# Tuning a helical minibinder against a bacterial mRNA interferase

Target, a bacterial mRNA interferase: MQRGDIWWASAATPKDPEPGNRQPVLIVQVNAFNRSNIPTVLVATVTSNVDLAEAPGNVQLTRKQSRLPKSSVVDVSRIFTLDRRHLIERVGQIPTKQMTAVEDGLRLTLAL

Starting binder, 77 residues: DEQTRIWKSIIEYIRPLLKVAEKGGSSLHIVRLLLTGTTRFYAKAKAKGASPEILSSIRRLLRRAEAAYKKKKAEEQ

Folding the sequences together gives this model.
Amino acid sequence: MQRGDIWWASAATPKDPEPGNRQPVLIVQVNAFNRSNIPTVLVATVTSNVDLAEAPGNVQLTRKQSRLPKSSVVDVSRIFTLDRRHLIERVGQIPTKQMTAVEDGLRLTLAL
Amino acid sequence: DEQTRIWKSIIEYIRPLLKVAEKGGSSLHIVRLLLTGTTRFYAKAKAKGASPEILSSIRRLLRRAEAAYKKKKAEEQ
């Protein structure tokens, strides 16, 4: 697990329904934390609602860039902490250019 | 409809960011991101047939972003 990875994450309760019970997330915390025993991980929401790419700071990803089945958007206004046990399956790392754009969007929403 | 709800939600997301930028609480880089993003938002909403009310709301935000950018750029000369 590394910064810039997309992972499939589970909902808190695994009472399947089917694929709708998991969502893609982007790892945004420092890799020093990822290499540690800290039980949590800071992530941004990834959504298939591509109209949200119109919001300043959000970053659209093509299927090739995300390795997800649909075009998607990193929503920099929806950041949260997960227990690492909710990370189910690694999808892949987004390209550096897109991760730089995500970083700018985080600076916008966090006033950094 | 759903598209209109999304446009309204983006308008409400931009409005507080503009207030921070107008008060000088944002770097030039961030104000530039806000301006370019709002410009793109207007263009996309117009191309998708947004109502005159929605387009007018976005245009007001765009004018505020342009003014904030001009002011911040002048301060950083």

The site on the target combined an acidic patch at Asp51 and Glu54, a loop running from Ala55 through Pro56 to Gly57, another loop at Ser77, and the C-terminal stretch from Asp104 to Leu112, which includes the hydrophobic Leu108. The binder lay across it with helices 1 and 2. Below, residues numbered up to 48 are the binder's, and higher numbers are the target's.

All structures and outcomes here came from a structural model, so they are plausible predictions that were never checked by experiment. Each mutant was made from, and compared with, the best design up to that point, which I call the working design.

## 1. Ile10→Leu/Tyr13→Asn

Both changes fell in helix 1. Ile10 rested on the target's Glu54 and Ala55, while Tyr13 lay against Ala55, Pro56, Ser77 and Thr109 and hydrogen-bonded to the Pro56 backbone. Relative to the starting design, the pair made for a far poorer predicted binder and was dropped.

The model could not place the mutant reliably. Asparagine probably could not cover the surface that the ring had, though the leucine may also have contributed.

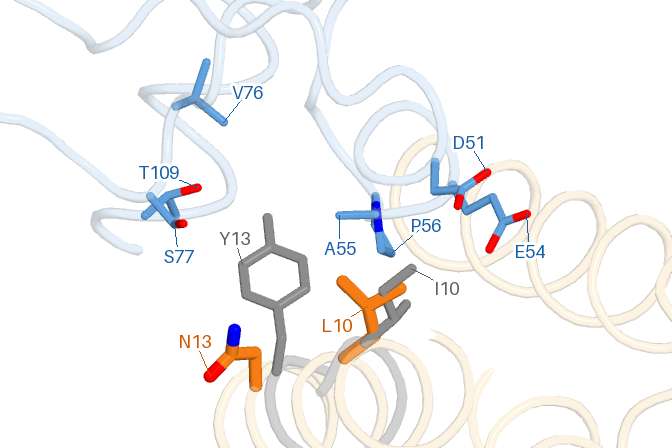
Binder changes Ile10→Leu/Tyr13→Asn, with old side chains gray, new ones orange, and target residues including Glu54, Ala55 and Pro56 blue. Only one of the repeated predictions is pictured each time, with dashes for its possible hydrogen bonds; only those that persist from model to model count as bonds in the text.

## 2. Ser27→Ala/Arg40→Lys

Ser27, in a binder loop, had no lasting contact with the target, and Arg40 in helix 2 hydrogen-bonded to the backbone of target Ala53. In comparison to the starting design, this mutant showed a gain in predicted affinity and became the working design.

Neither new residue settled against the target, and binder His29 also lost its hydrogen bond to Asp104. The contacts did not explain the gain.

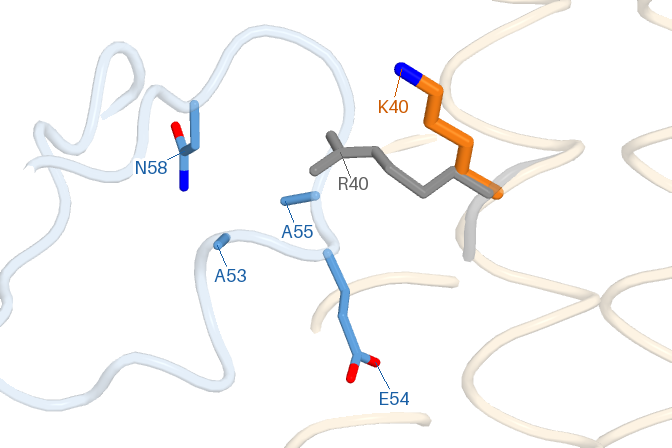
Arg40→Lys with target Ala53, Glu54 and Ala55.

## 3. Phe41→Asn

Phe41 in helix 2 only grazed the target's Glu54. By the model's reckoning, the asparagine variant was a weaker binder than the working design, so it was set aside.

Asn41 hydrogen-bonded to the Glu54 backbone, and binder Lys44 gained a salt bridge to Glu54. However, Lys48 lost its bridges to Asp51 and Glu54, and Tyr13 came away from Ser77. The new polar contacts apparently did not pay for that rearrangement.

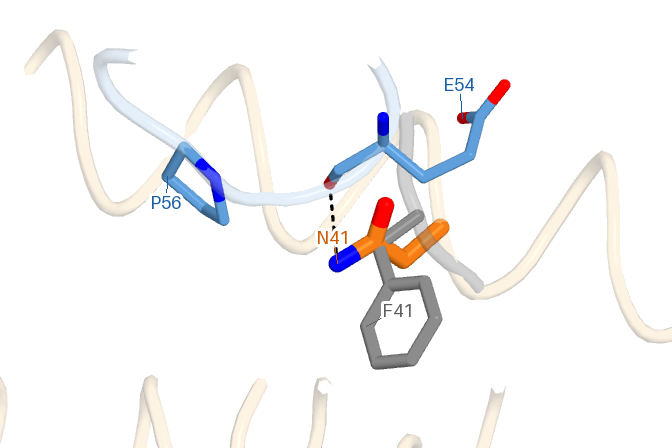
Phe41→Asn with target Glu54 and Pro56.

## 4. Ile30→Phe/Lys48→Tyr

In helix 2, Ile30 sat against the target's Arg107 and Leu108, and Lys48 formed salt bridges with Asp51 and Glu54. The pair appeared to impair modelled binding severely and was not kept.

No trustworthy bound structure emerged. Added bulk at 30 and lost charge at 48 were both plausible causes, and this mutant could not separate them.

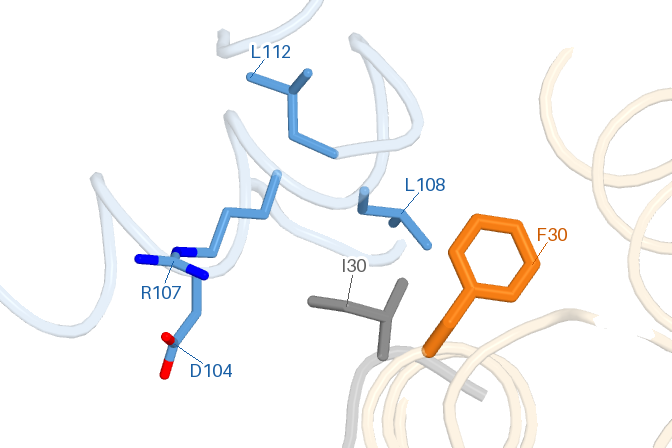
Ile30→Phe with target Asp104, Arg107 and Leu108.

## 5. Gln3→Asn/Leu17→Arg

In helix 1, Gln3 brushed the target's Asp51 and Leu17 leaned on Leu108. Computed binding for this variant came out as a loss relative to the working design, which stayed in place.

Asn3 remained marginal and Arg17 still reached Leu108. Binder Tyr13 traded its packing on Thr109 for a hydrogen bond, while Val20 met Ala111 and His29 bonded to Asp104 again. One possible cost was placing a charge beside a hydrophobic target side chain.

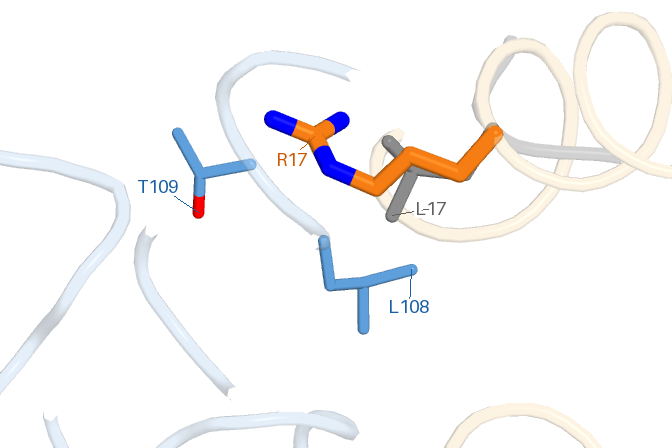
Leu17→Arg with target Leu108 and Thr109.

## 6. Tyr13→Ile/Lys48→His

Tyr13 spanned the target's Pro56 loop, Ser77 and Thr109, and Lys48 paired with the acidic patch. The predicted effect on binding was strongly unfavorable, and the mutant was discarded.

The model found no dependable placement for it. Isoleucine lacks tyrosine's reach and hydroxyl, and a mostly neutral histidine is a poor substitute in a salt bridge, so either change could have mattered.

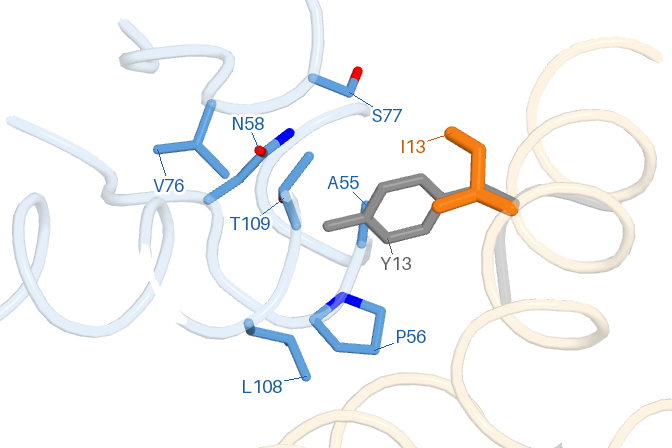
Tyr13→Ile with target Ala55, Pro56, Ser77 and Thr109.

## 7. Tyr13→Ile

Here the tyrosine that packed around target Pro56 and bonded to its backbone was replaced alone. Relative to the working design, this made a much poorer predicted binder, and it was rejected.

Ile13 managed only a glancing contact with Ser77. This change was therefore enough for a large loss even with Lys48 intact, probably because a short, branched side chain could not bridge the target's loops.

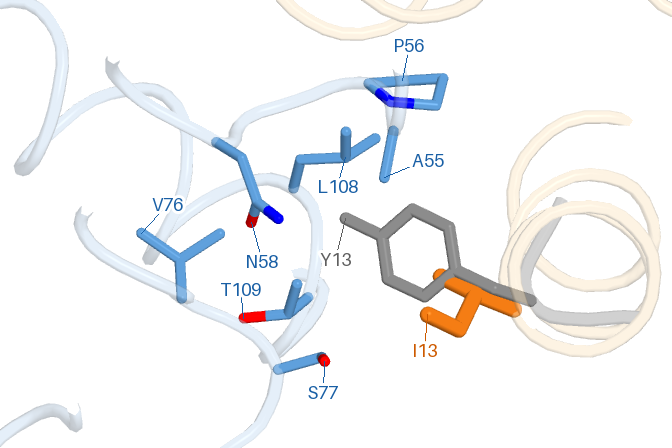
Tyr13→Ile among target Pro56, Val76, Ser77 and Thr109.

## 8. Ile30→Phe

Ile30, the neighbor of target Arg107 and Leu108, was likewise changed on its own. Compared with the working design, the phenylalanine mutant showed a large loss of predicted affinity and went no further.

Phe30 touched Leu108 and Ala111 but no longer Arg107. The ring may have been too bulky to let helix 2 sit properly against the target's C-terminal helix, however well its hydrophobic character matched Leu108.

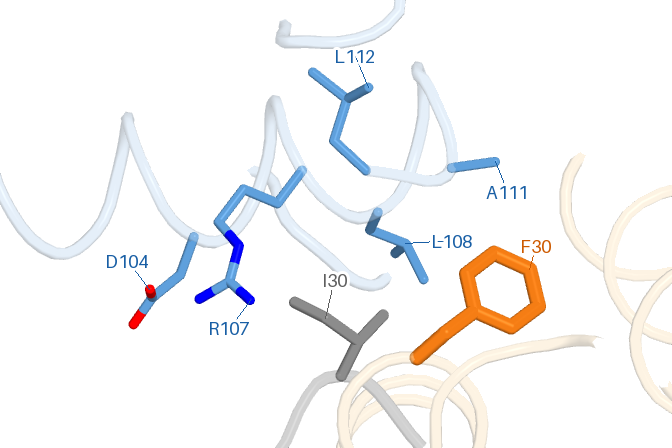
Ile30→Phe with target Arg107, Leu108 and Ala111.

## 9. Tyr13→Met/Phe41→His

This mutant replaced Tyr13, seated on the target's Pro56 loop, and Phe41, at the fringe of Glu54. The model rated it a far weaker binder than the working design, which was retained.

Its position on the target was too uncertain to read contacts from. Methionine offers neither a flat ring nor a hydroxyl, making it the likelier culprit, but the histidine's share was unknown.

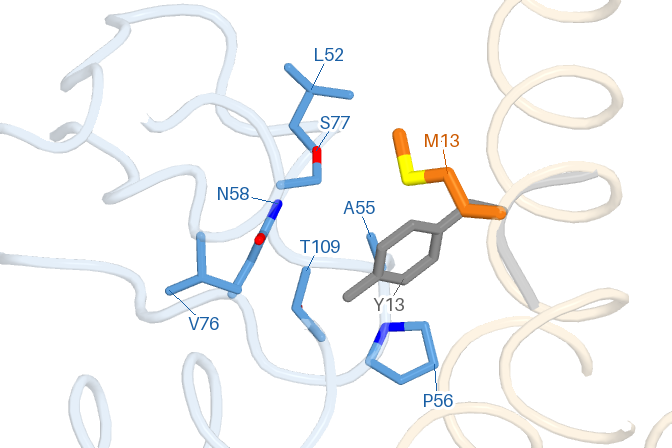
Tyr13→Met with target Ala55, Pro56 and Ser77.

## 10. Tyr13→Phe/Ile30→Gln

Tyr13 used its ring for packing and its hydroxyl for the target's Pro56 backbone, while Ile30 contacted Arg107 and Leu108. Together the changes appeared to impair predicted binding, and neither was carried forward.

Phe13 kept the ring contacts but lost the hydrogen bond. Gln30 touched Leu108 and bonded to the backbones of Arg107 and Leu112, and binder Lys48 let go of Glu54. The drop was milder than with the earlier Tyr13 replacements, suggesting that the ring did useful work, although Gln30 clouded the comparison.

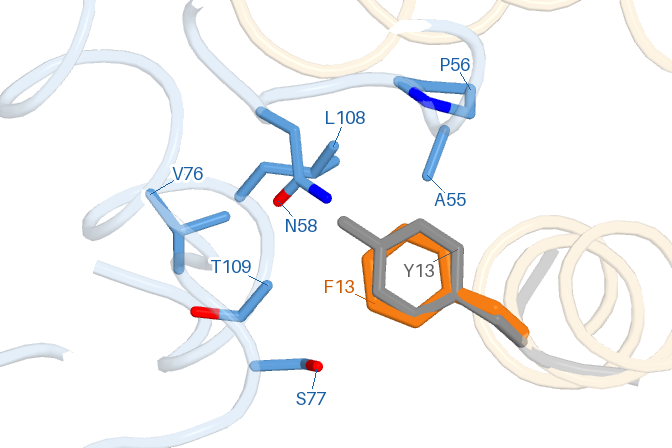
Tyr13→Phe with target Ala55, Pro56, Ser77 and Thr109.

## 11. Leu17→Ile/Leu33→Lys

Both leucines touched the target's Leu108, and Leu33 in helix 2 also lay against Asp104. When binding was computed, the result was a loss, so the working design stood.

Ile17 held on to Leu108, but Lys33 only packed against Asp104, without forming a salt bridge. Among other shifts, binder Ile6 left Asp51. Thinner hydrophobic cover over Leu108 was a plausible reason, and putting opposite charges side by side had not guaranteed an ion pair.

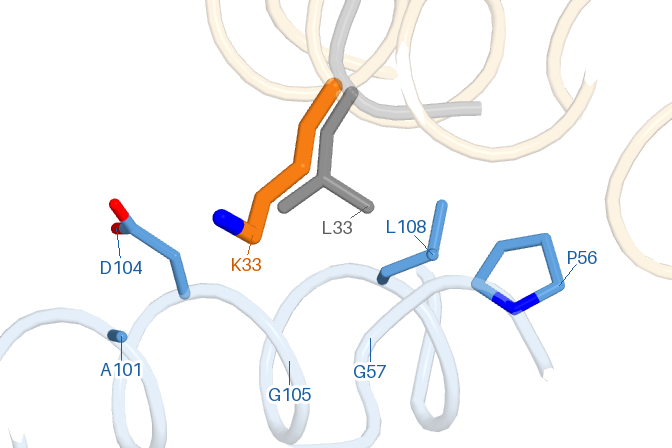
Leu33→Lys with target Asp104, Gly105 and Leu108.

## 12. Leu33→His/Gly37→Glu

Leu33 covered target Asp104 and Leu108, and Gly37, a helical turn along, just skimmed Glu54 and Pro56. The expected effect on binding was very unfavorable, and the pair was dropped.

No reliable complex was obtained. Glutamate would add bulk and negative charge near Glu54, and histidine would bring polarity to Leu108, so both were suspects.

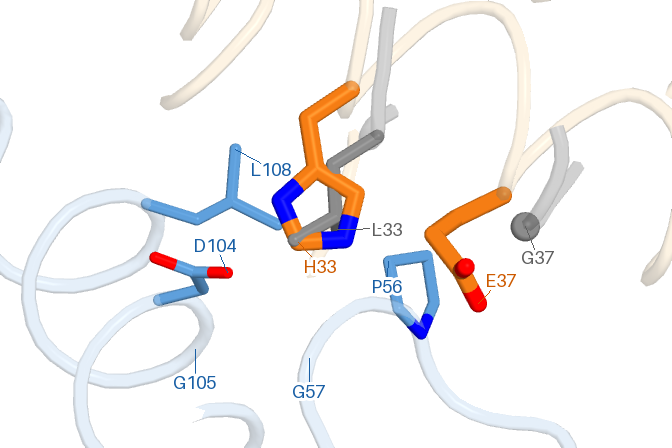
Leu33→His/Gly37→Glu with target Pro56, Gly57, Asp104 and Leu108.

## 13. Ile10→Tyr

Ile10 nestled against the target's Glu54 and Ala55. Relative to the working design, tyrosine there made a far poorer binder in the model and was not adopted.

Tyr10 kept those partners, reached Leu52 and hydrogen-bonded to the Asp51 backbone. Meanwhile binder Ile6 lost Asp51 and Tyr13 lost Ser77, although His29 and Ile30 picked up Asp104. The larger residue seemed to win its contacts by displacing its neighbors in helix 1.

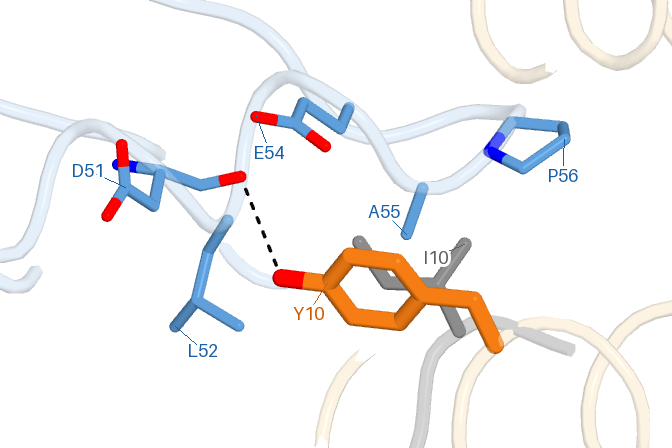
Ile10→Tyr with target Asp51, Leu52, Glu54 and Ala55.

## 14. Thr38→Phe

Thr38 in helix 2 made only faint contact with the target's Pro56. Next to the working design, the binder carrying phenylalanine showed a steep loss of predicted affinity and was discarded.

The model could not settle on a bound arrangement. Presumably the ring did not fit, since a light contact need not mean spare room.

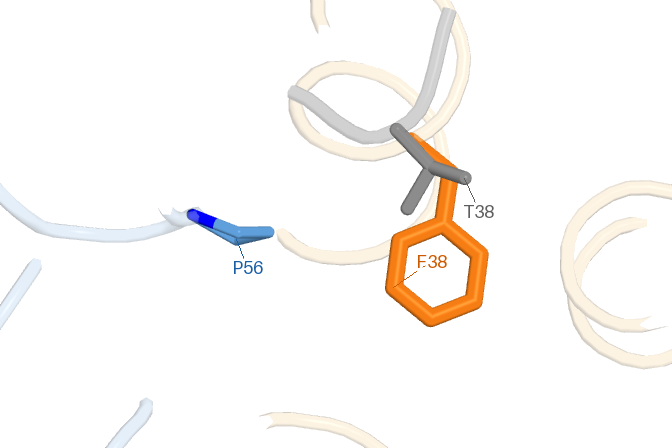
Thr38→Phe with target Pro56.

## 15. Ile30→Ser

This change put a small polar residue where Ile30 had met target Arg107 and Leu108. By the model's reckoning, the variant was a much stronger binder, and it became the working design.

Ser30 still touched Leu108. Binder His29 now lay against Arg107 and Leu33 reached Gly57, while Lys48 lost its bridge to Glu54. A smaller side chain probably let helix 2 settle closer, which would also account for phenylalanine's poor showing and is compatible with the glutamine result.

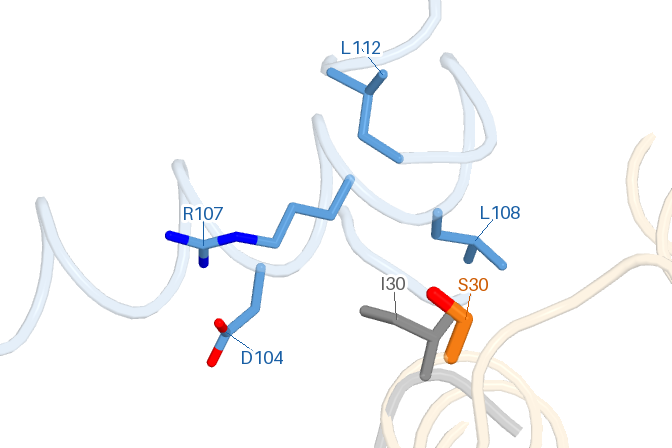
Ile30→Ser with target Asp104, Arg107 and Leu108.

## 16. Ile14→Leu/Phe41→Leu

In the new working design, Ile14 of helix 1 rested on target Pro56, and Phe41 on Glu54. Changing both to leucine appeared to impair computed binding badly, so neither was kept.

Each leucine retained its predecessor's partner. Binder Trp7 gained packing on Glu54, and Leu33 slipped off Gly57. These modest shifts hardly explained so large a loss, though exact side-chain shape may have mattered.

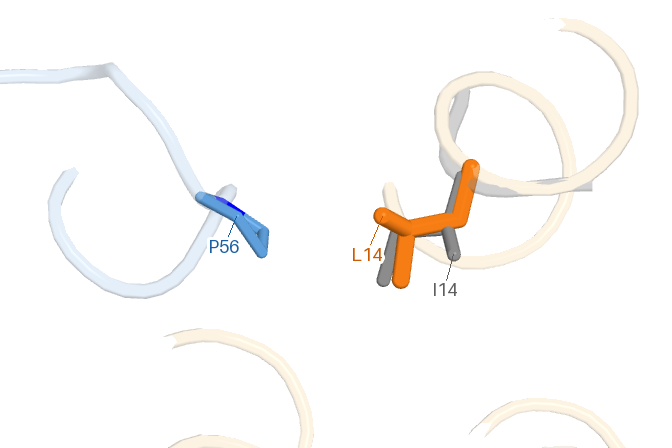
Ile14→Leu with target Pro56.

## 17. Ile6→Arg/Tyr13→Trp

Ile6 in helix 1 touched the target's Asp51, and Tyr13 still had its ring contacts and its bond to the Pro56 backbone. Modelled binding came out far below that of the working design, which was left unchanged.

Arg6 added a salt bridge to Asp51. Trp13 packed against the same residues as tyrosine but lacked the hydrogen bond, and binder Leu34 moved from Leu108 to Pro56. The bigger ring and missing bond may have outweighed the new ion pair, though neither change was tested alone.

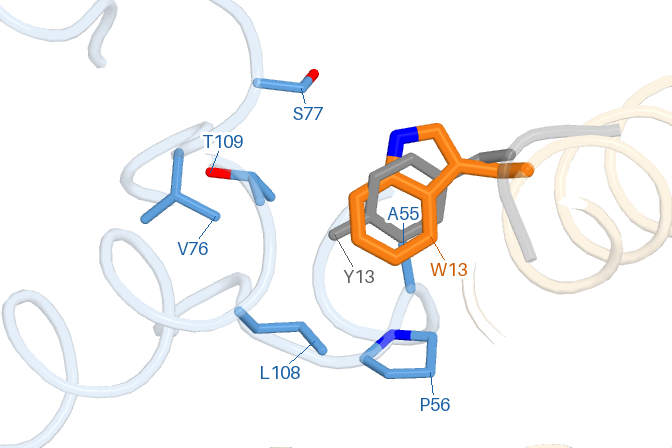
Tyr13→Trp with target Ala55, Pro56, Ser77 and Thr109.

## 18. Ile10→Tyr

Ile10, still on target Glu54 and Ala55, was changed to tyrosine again, now with Ser30 present. The predicted effect on binding was sharply unfavorable, and the change was rejected.

This time the mutant had no well-defined placement. A large loss in both backgrounds supported the idea that space at position 10 was limited.

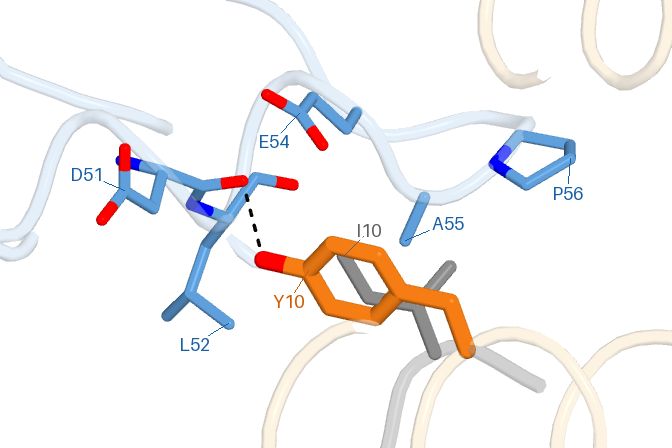
Ile10→Tyr beside target Leu52, Glu54, Ala55 and Pro56.

## 19. Gln3→Arg/Ser26→Leu

Gln3 by now hydrogen-bonded to the target's Asp51, while Ser26 in the binder loop had no persistent partner. Relative to the working design, the pair made a better predicted binder and was kept.

Arg3 formed a salt bridge with Asp51, which Lys48 gave up, and Leu26 packed against Ala111. Binder Ile6 also reached Leu52, and Leu34 shifted from Leu108 to Pro56. Matching charge at one end of the site and hydrophobic surface at the other could both have helped, but their shares could not be separated.

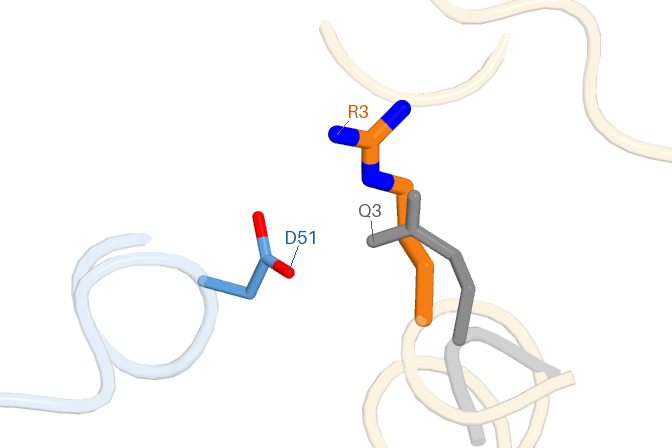
Gln3→Arg with target Asp51.

## The final design and what the target wants

Mutant 19 was the best design overall. It carried Gln3→Arg/Ser26→Leu/Ser27→Ala/Ile30→Ser/Arg40→Lys and was predicted to bind far better than the start, with a confidently modelled interface.

Final binder: DERTRIWKSIIEYIRPLLKVAEKGGLALHSVRLLLTGTTKFYAKAKAKGASPEILSSIRRLLRRAEAAYKKKKAEEQ

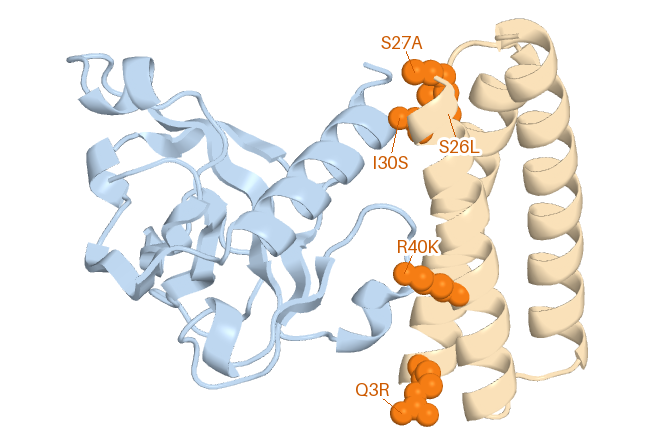
The whole final complex, with the target pale blue, the binder pale orange, and side chains that differ from the start as orange spheres.

The predictions favored a closely fitted, mostly hydrophobic center over the target's Pro56 and Leu108. Binder Tyr13 supplied both a ring and a hydrogen bond to the Pro56 backbone, and every mutant that replaced it fared worse. Ile10, Ile14 and Leu34 packed around the same loop, Leu17 and Leu33 covered Leu108, and Phe41 and Lys44 lay along Glu54. At position 30 the model preferred a small side chain: serine gave the only gain traceable to a single change, with His29 settling on Arg107.

At the edges, the predictions favored a positive residue at 3 facing target Asp51 together with a hydrophobic one at 26 facing Ala111. They disfavored aromatic bulk at 10, 30 and 38, asparagine at 41 and, on the weaker evidence of paired changes, charges at 17, 33 and 37. New hydrogen bonds and salt bridges often turned up in poorer predicted binders, so preserving the central fit looked more valuable than adding polar contacts.